Designing a minibinder against a bacterial nucleotidyltransferase family protein

The most distinctive residue of this site is a strand aspartate that, with two neighbouring aspartates, forms a strongly acidic patch. In this enzyme family, such paired aspartates typically hold catalytic metal ions. The target is a nucleotidyltransferase family protein from Bacteria, possibly one domain of it, and the binder is a 65-residue minibinder. Every structure and outcome below is a model-based prediction, untested by experiment.

Target sequence: MTDPDLISLFVQPLNRLRIPYLVTGGVAAVIYGEPRLTRDIDLVLDLRAGDVPRLAGAWSTGDFYVPPVEVMAEEAARPAHGHFNIMHQDTAFRADVYCLGSEDELGAWALRHARQIRIGDDEVAVAPVEYVIVKKMQYFMTGGSDRHLRDIRAMLRLCGDQVDQAELERWLDQLNLRRVWNDVIQRQAES

Starting binder sequence: MTEREEVVEAYVEFLVDQDLAARRLDPDFKPDGGKIIELFRRYGVDSEAVMREAYRRQAEARRRR

The predicted pose of the binder on its target:
């Protein structure tokens, strides 16, 4: 038996089911050049009511803790902040599933522009680097640590040629992040 | 407090913390799921029933916020 990993446990089933998703959070940060160990994978899903039974059946309840199907359906139906977890019993690896909210324009954009990255034999839909940067700005604004700013600078240094600057700036403006961005990212890039 | 209630309360706390982390999308604030798995193993409780009740309580708390 090979050791399970986050992609085989949680992404392969989504690929087989063809439910729209994107990988974000810590795993996306590693993909864009921020090495770190992680035991969880953050997934944004465009989870429709009709998809819920198929998703719930994708993991054996003998090997995973899977929420009851009606819980998944209720979370998927929430206008915002719907989420649930799927936990692998033997390893404690988990997927943190965030349901796309009806007013989440940034998330909807990211799902349409997901980047397909091959990891081993798997094709993985990953959040666009602009999405990851904008989300980290939101986290910094909410009272997060300077670590978010360091992550953004690393991504710009390592993946800057992949960043659509116009799209990034559009989202910063739309989400009222431009002033802080200028102060904490642009100022430090000039020093 | 019953064994099931102890696990339900722990899971509710985990969900509340994750909800806060989700709005921040910050792995440094994400709760550790290992405690939940340990409690499921220790007490042998019905995990489906625990999860159903924990999510119900979280939904109720959200309506009050």
């Amino acid at each position: 038996m090979t050791d399970p990993d986050l992609i085989s446990l949680f992404v392969q089933p989504l690929n087989r089911l063809r439910i729209p998703y994107l990988v974000t959070g810590g795993v996306a940060a590693v993909i864009y050049g921020e090495p770190r160990l992680t035991r969880d994978i953050d997934l944004v899903l465009d989870l429709r009511a009709g998809d819920v039974p198929r998703l719930a059946g994708a993991w054996s309840t003998g090997d995973f803790y899977v929420p009851p199907v009606e819980v998944m359906a209720e979370e998927a139906a929430r206008p915002a902040h719907g989420h649930f977890n799927i936990m692998h019993q033997d390893t404690a690896f988990r997927a943190d599933v965030y349901c796309l909210g009806s007013e989440d324009e940034l998330g909807a954009w990211a799902l349409r522009h997901a980047r397909q990255i091959r990891i081993g034999d798997d094709e993985v839909a990953v959040a666009p680097v602009e999405y990851v940067i904008v989300k980290k700005m939101q986290y910094f604004m909410t009272g997060g640590s300077d670590r978010h700013l360091r992550d953004i600078r690393a991504m710009l240094r390592l993946c800057g040629d992949q960043v659509d600057q116009a799209e990034l700036e559009r989202w910063l403006d739309q989400l009222n992040l431009r002033r802080v961005w200028n102060d904490v990212i642009q100022r430090q890039a000039e020093s | 407090m019953t064994e099931r209630e102890e696990v339900v309360e722990a899971y509710v706390e985990f969900l509340v913390d994750q909800d806060l982390a989700a709005r921040r999308l910050d792995p440094d604030f994400k709760p550790d799921g290992g405690k939940i798995i340990e409690l499921f193993r220790r007490y042998g409780v019905d995990s489906e029933a625990v999860m159903r009740e924990a999510y119900r309580r979280q939904a109720e708390a959200r309506r009050r916020r």

The aspartate is target Asp42, flanked by Asp40 and Asp96. In the starting model, binder Lys30, on a loop, forms salt bridges with all three. Around this patch, helix 1 of the binder runs along target strands carrying His83, Asn85, Met87 and Arg94, with Phe14 packed against the last three. Helices 2 and 3 cover Tyr65 and the neighbouring prolines, Pro67 and Pro68. The loop after helix 1 reaches a target helix bearing Tyr139, Arg147 and His148. Each round swaps two binder residues in the current lead, and the result replaces the lead only if it ranks better.

1. Round 1 combines Leu15Gln on helix 1 with Lys30Ile on the loop. The pair ranks far worse, and the starting design remains the current lead. Gln15 keeps only a slight contact with target His83, much as Leu15 had. Ile30 has no steady target contact, whereas Lys30 bridges Asp40, Asp42 and Asp96. A likely reason is that an uncharged side chain cannot answer three acids, though the pair is not separated.

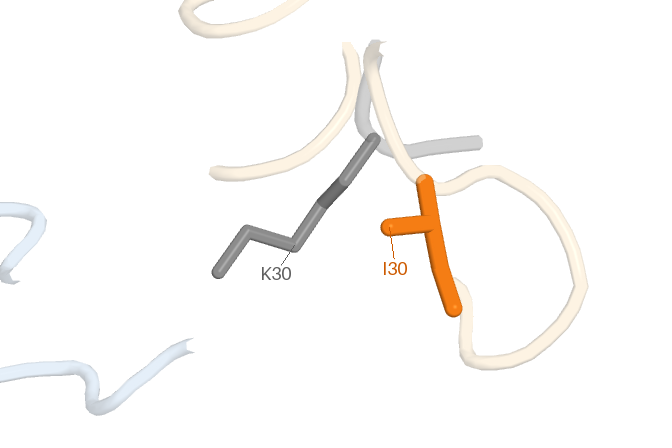
Lys30Ile in close-up, with the old side chain gray and the new one orange; target residues would be blue, but none is close enough to be drawn. In every panel, a dashed line is a polar contact in that particular model; some don't hold up in repeat predictions, and the text doesn't count them.

2. Round 2 tries Leu15Phe on helix 1 and Leu25Ile on the loop that follows. It underperforms the current lead in silico and is not carried forward. Phe15 gains packing on target His83, but Phe14 beside it loses its packing on Met87. Ile25 gives up a slight contact with Tyr139, and Asp26 loses both its hydrogen bond to His148 and its packing there. The extra aromatic bulk may disturb its neighbours, although either swap could be responsible.

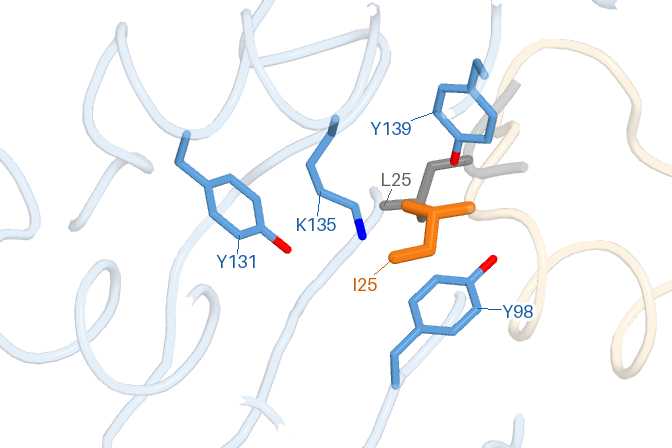
Leu25Ile, shown with target residues Tyr98, Tyr131, Lys135 and Tyr139.

3. In round 3 the swaps are Phe14Glu on helix 1 and Ser47Glu at helix 3. Together they are predicted to be severely damaging, so the current lead stands. Phe14 had packed on target Asn85, Met87 and Arg94, and Ser47 on Tyr65. Neither glutamate is placed reliably by the model, so the new contacts cannot be read. Losing a large hydrophobic ring probably matters, but the share of each swap is unknown.

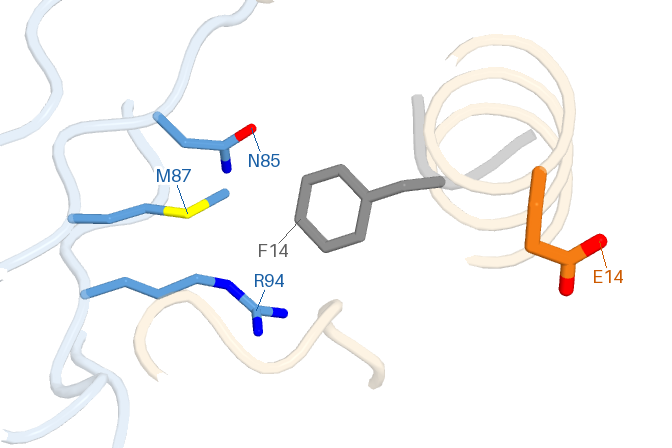
Phe14Glu laid onto the earlier design's pose, with target Asn85, Met87 and Arg94.

4. Round 4 changes adjacent loop residues, Asp26Glu and Pro27Gly. The predicted effect is positive, and both swaps enter the current lead. The contacts hardly advertise this: Glu26 only grazes target Tyr139 and His148, where Asp26 had hydrogen-bonded to His148. Gly27 gains slight contact with the same two residues, and Leu25 now packs on Gln138, while Lys30 loses its packing on Asp96. Glycine's greater flexibility may help the loop settle, but the pair hides which swap matters.

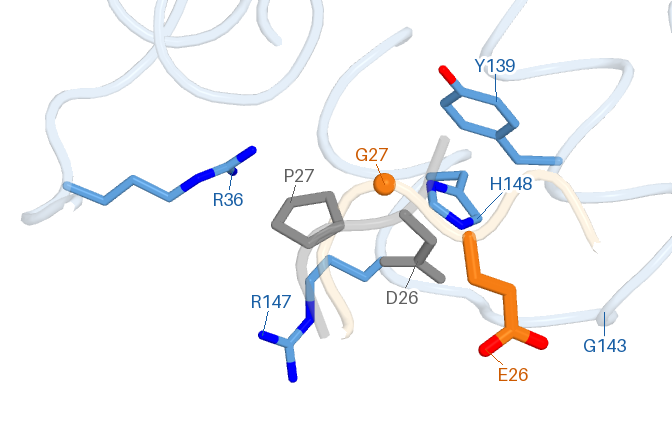
Asp26Glu and Pro27Gly, with target Arg36, Tyr139, Gly143, Arg147 and His148.

5. Round 5 pairs Leu25Gly on the loop with Met51Glu on helix 3. The result ranks worse, leaving the current lead unchanged. Leu25 had packed on target Gln138 and Tyr139; Gly25 offers only a backbone hydrogen bond to His148. Met51 had packed on Tyr65, Val66 and Pro67, contacts that become slight with Glu51. Both swaps remove hydrophobic surface, which plausibly accounts for the drop.

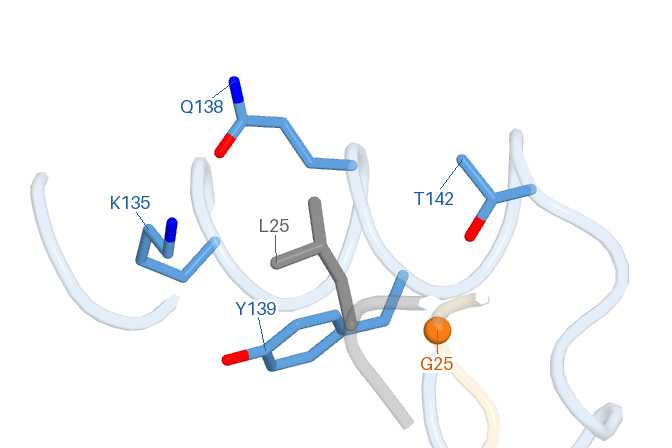
Leu25Gly, with target Lys135, Gln138, Tyr139 and Thr142.

6. Round 6 introduces Phe14Ala on helix 1 and Asp28Tyr on the loop. These swaps are predicted to destabilize the complex strongly, and they are dropped. Phe14 packs on target Asn85, Met87 and Arg94 in the current lead, while Asp28 makes a salt bridge with Arg147. The model does not settle on a position for either replacement. Alanine is too small to replace the ring and tyrosine carries no negative charge, so either loss could contribute.

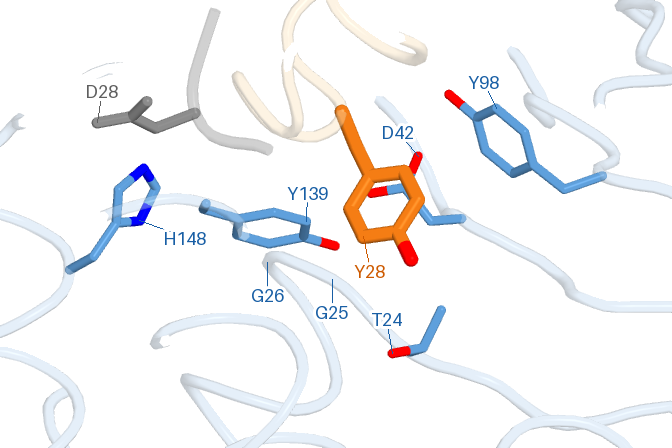
Asp28Tyr laid onto the earlier design's pose, with target Thr24, Gly25, Gly26, Asp42, Tyr98, Tyr139 and His148.

7. Round 7 tests Glu26Val on the loop with Arg62Ala near the end of helix 3. The predicted effect is negative, and the current lead is kept. Val26 still has only slight contacts, now with target Tyr139 and Thr142. Arg62 had formed a salt bridge with Glu75 and hydrogen bonds to His83 and the backbone of His81, despite lying close to the like-charged Arg78. Ala62 has no steady contact, and the lost charge pairing is a likely cause.

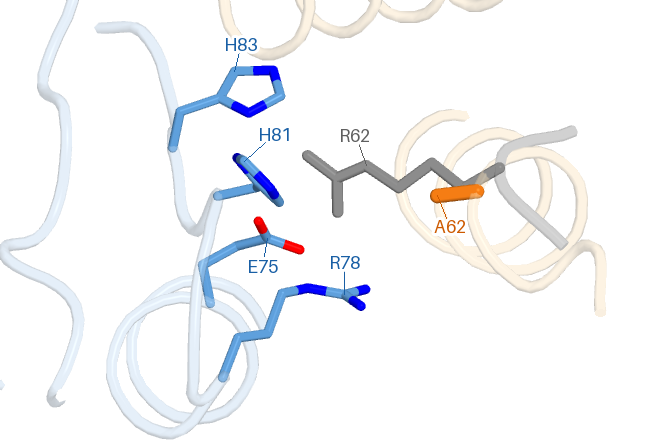
Arg62Ala, with target Glu75, Arg78, His81 and His83.

8. Round 8 swaps neighbours on helix 1, Ala22Ile and Arg23Leu. The pair outperforms the current lead in silico and becomes part of it. Ala22 had only brushed target Tyr98, whereas Ile22 packs on His81, His83 and Tyr98. Leu23 packs on His81, as Arg23 did. Leu25 gains a backbone hydrogen bond to Thr142 but loses its packing on Gln138 and Tyr139. The larger hydrophobic side chain at 22 fills more of this surface, a reasonable though unisolated explanation.

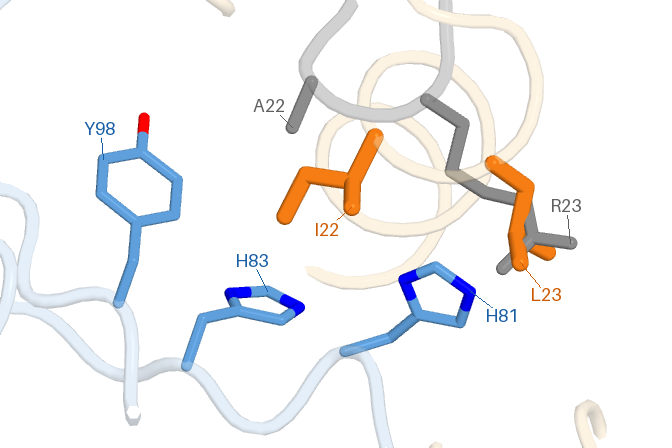
Ala22Ile and Arg23Leu, with target His81, His83 and Tyr98.

9. Round 9 makes two conservative swaps, Asp28Glu on the loop and Ile37Leu on helix 2. They are predicted to be tolerated, with essentially no change in rank, and the current lead stays as it is. Asp28 had bridged target Arg147 and hydrogen-bonded to Ser145 and His148; Glu28 instead bridges Lys136. Leu37 keeps Tyr65 and Met87 and adds packing on Ala92. Retaining an acid at 28 and a hydrophobic residue at 37 may explain the even result.

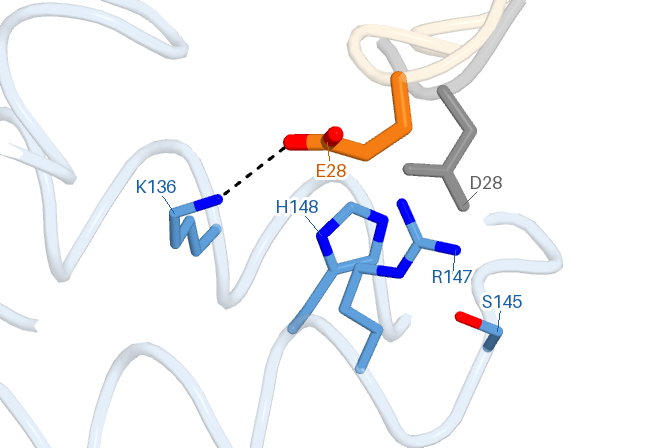
Asp28Glu, with target Lys136, Ser145, Arg147 and His148.

10. Round 10 returns the loop to proline with Gly27Pro and adds Tyr55Arg on helix 3. This ranks far worse, so neither swap is kept. Gly27 had made only slight contacts with target Tyr139 and His148, while Tyr55 packed on Val71. Both new side chains are modelled without a dependable position. Trading an aromatic ring for a charged chain beside Val71 is a plausible fault, but the proline may contribute too.

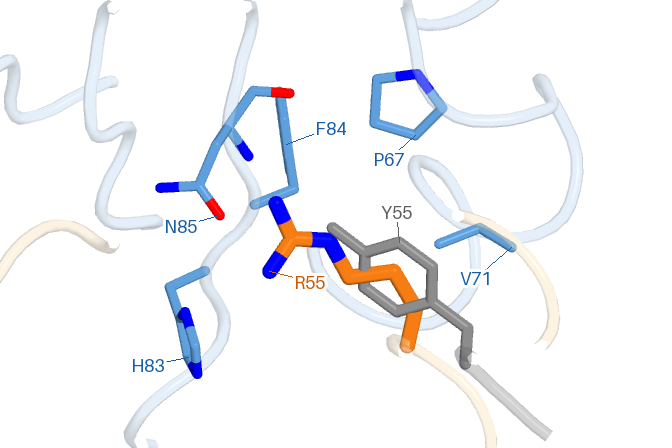
Tyr55Arg laid onto the earlier design's pose, with target Pro67, Val71, His83, Phe84 and Asn85.

11. Round 11 brings Asp28Ile on the loop and Phe40Trp on helix 2. The combination is predicted to be strongly damaging, and the current lead holds. Ile28 still packs on target Ser145, Arg147 and His148, but the salt bridge with Arg147 and the hydrogen bonds to Ser145 and His148 are gone. Trp40 packs on Tyr65, just as Phe40 did. The visible loss is therefore the acid at 28, although a cost from the larger ring cannot be excluded.

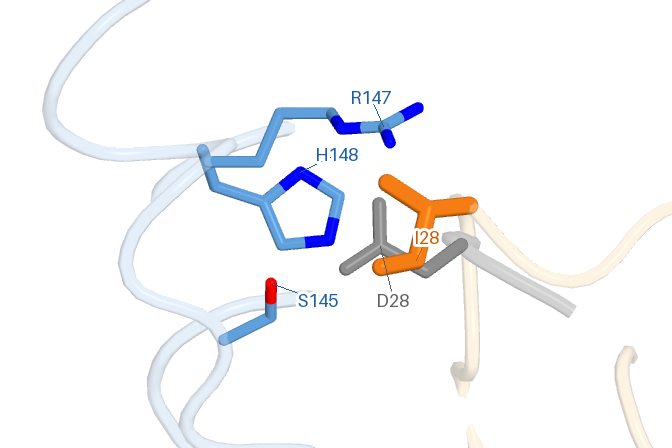
Asp28Ile, with target Ser145, Arg147 and His148.

12. Round 12 places two swaps on helix 1, Leu15Trp and Gln18Asn. Their predicted effect is heavily negative, and the current lead is retained. Trp15 packs on target Glu75, His83 and Phe84, where Leu15 made only slight contacts. Asn18 keeps the hydrogen bond to Asn85 but loses Gln18's hydrogen bond to, and packing on, His83. More contact at 15 does not bring a better rank; the shorter side chain at 18 may cost something, but the contacts do not explain so large a fall.

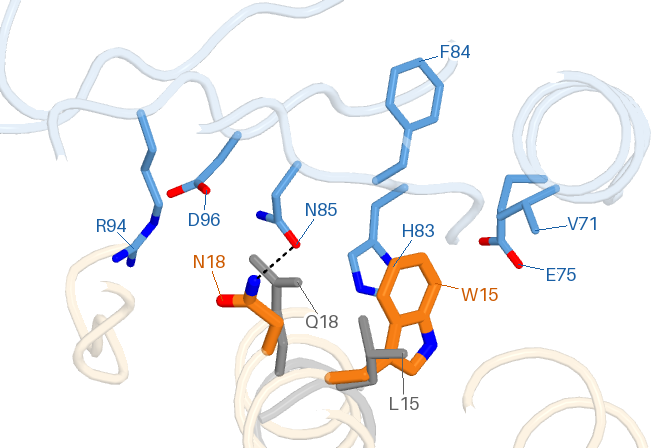
Gln18Asn and Leu15Trp, with target Val71, Glu75, His83, Phe84, Asn85, Arg94 and Asp96.

13. Round 13 installs two methionines, Phe40Met on helix 2 and Gln58Met on helix 3. The design ranks better, and both are carried forward. Directly, little changes: Met40 packs on target Tyr65 as Phe40 did, and Met58 merely grazes Glu75 and His83, like Gln58. Elsewhere, Leu25 packs on Tyr139 again, Lys30 packs on Asp40, and the Tyr55 side chain hydrogen-bonds to the backbone of Asn85. These indirect gains may matter, but the contacts at the swapped positions do not account for the improvement.

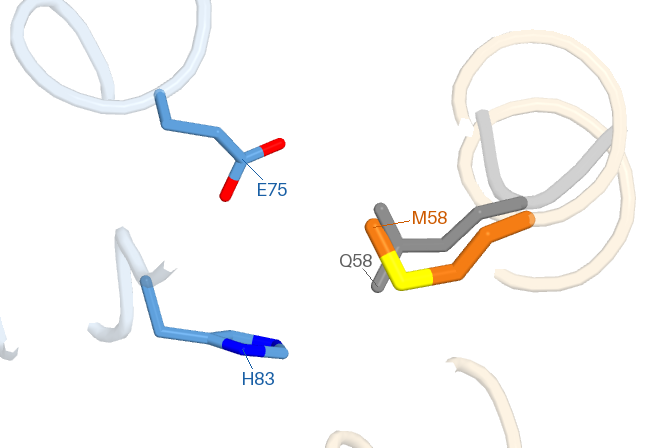
Gln58Met, with target Glu75 and His83.

14. Round 14 joins Tyr11Met on helix 1 to Met51Val on helix 3. Far from matching the current lead, it ranks much worse and is discarded. Met11 loses the slight contact Tyr11 had with target Met87. Val51 only skims Tyr65, Val66, Pro67 and Pro68, where Met51 packs on the first two. The shorter side chain at 51 probably reaches this surface less well, though the pair leaves the blame shared.

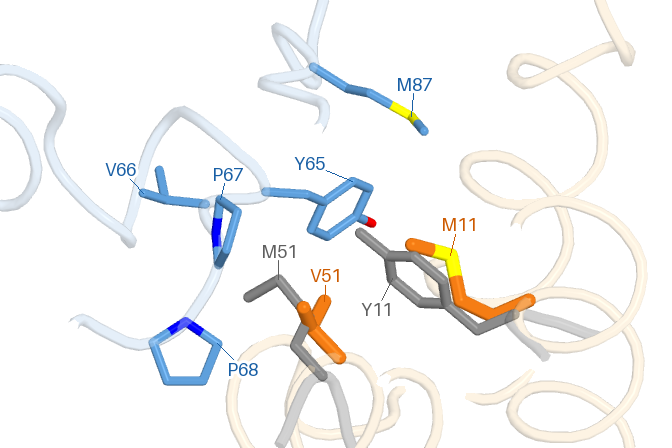
Met51Val and Tyr11Met, with target Tyr65, Val66, Pro67, Pro68 and Met87.

15. Round 15 applies Ile22Leu on helix 1 and Met51Leu on helix 3. Despite their mild chemistry, they are predicted to destabilize the complex greatly, and the current lead remains. Leu22 packs on the same target residues as Ile22: His81, His83 and Tyr98. Leu51 keeps Tyr65 but loses packing on Val66, and Tyr55 loses its hydrogen bond to the backbone of Asn85. These modest losses point in the right direction without explaining the size of the drop.

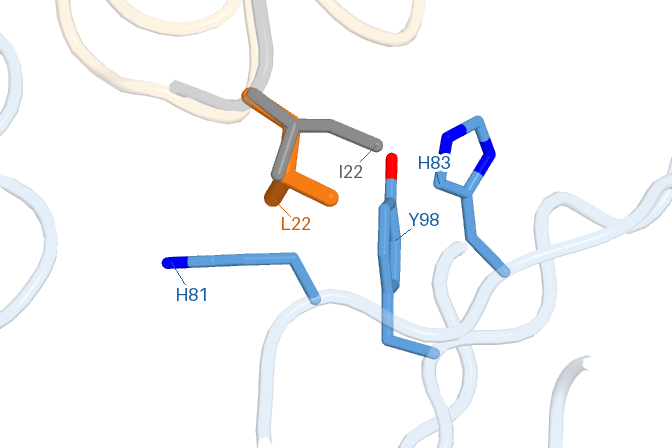
Ile22Leu, with target His81, His83 and Tyr98.

16. Round 16 removes two arginines through Arg41Ser on helix 2 and Arg62Leu on helix 3. The predicted effect is strongly negative, and the current lead is unchanged. Arg41 had bridged target Asp90 and hydrogen-bonded to the backbone of Gln89, while Arg62 had bridged Glu75. The model leaves both replacements uncertainly placed. Neither can carry the lost positive charge, which is a likely reason, but the two losses cannot be weighed separately.

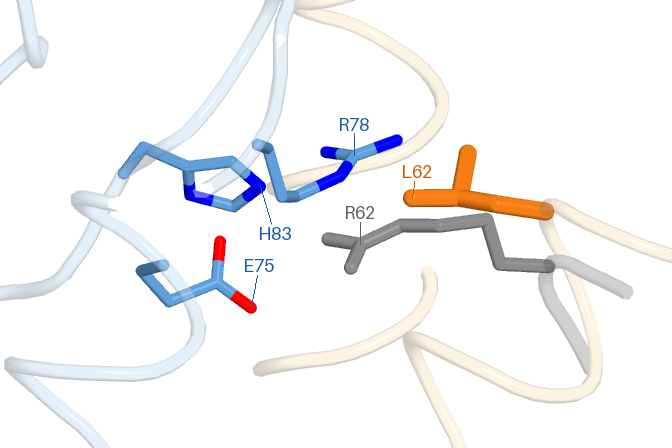
Arg62Leu laid onto the earlier design's pose, with target Glu75, Arg78 and His83.

17. Round 17 adds aromatic rings with Leu23Phe on helix 1 and Glu48Tyr on helix 3. It ranks far worse than the current lead, which is kept. Leu23 packs on target His81 and Glu48 on Pro68; neither new ring has a trustworthy modelled position. Extra bulk may fit poorly at one or both sites, but the contacts cannot show which.

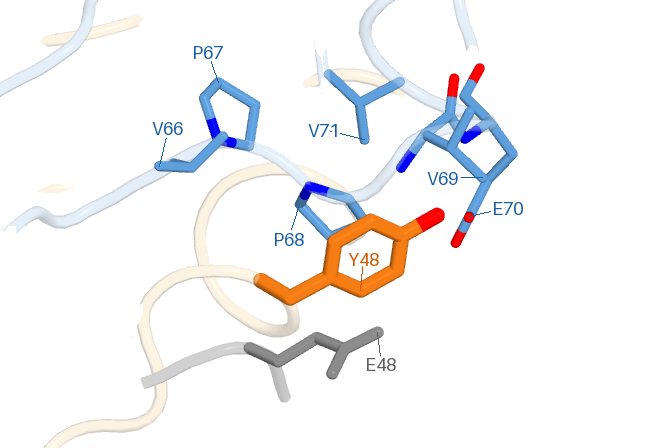
Glu48Tyr laid onto the earlier design's pose, with target Val66, Pro67, Pro68, Val69, Glu70 and Val71.

The overall best is the lead from round 13, carrying Asp26Glu, Pro27Gly, Ala22Ile, Arg23Leu, Phe40Met and Gln58Met. It ranks far better than the starting design in these predictions.

Final binder sequence: MTEREEVVEAYVEFLVDQDLAILRLEGDFKPDGGKIIELMRRYGVDSEAVMREAYRRMAEARRRR

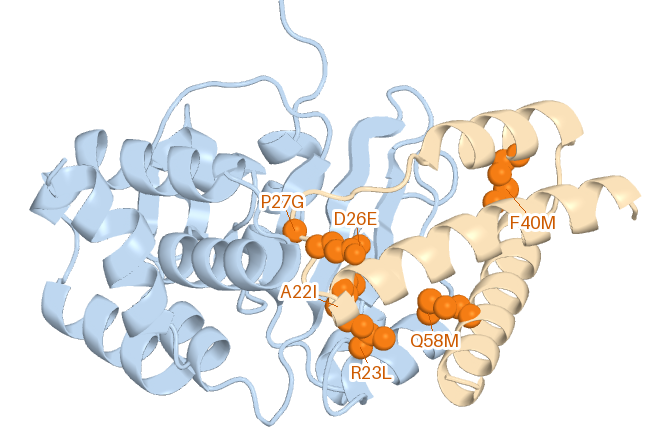
The whole final complex, with the target pale blue, the binder pale orange, and the side chains that differ from the start as orange spheres.

What this target wants from a binder, as far as the predictions go, is charge at its acidic and basic patches and well-fitted hydrophobic groups between them. They favor a lysine at binder position 30, facing target Asp40, Asp42 and Asp96, and an acid at 28, near Arg147 and His148: glutamate is tolerated there, while rounds with tyrosine or isoleucine fare far worse. Arginines at 41 and 62 suit Asp90 and Glu75, and both rounds that remove Arg62 rank worse.

For the hydrophobic contacts, the predictions favor phenylalanine at 14 against Asn85, Met87 and Arg94, isoleucine at 22 with leucine at 23 beside His81, and methionine at 51 over Tyr65 and Val66. Tyrosine at 55 looks worth keeping, and methionine at 40 serves at least as well as phenylalanine in its pairing. On the loop, glutamate at 26 with glycine at 27 is the favored combination.

The predictions advise against exchanging charged contacts for neutral ones, placing acids at 14 or 51, and assuming that a larger ring helps: every round that enlarges position 15, 23 or 40 to an aromatic or a bigger one ranks worse. Because every round changes two residues, these are leanings rather than isolated effects, and single swaps would be the natural way to separate them.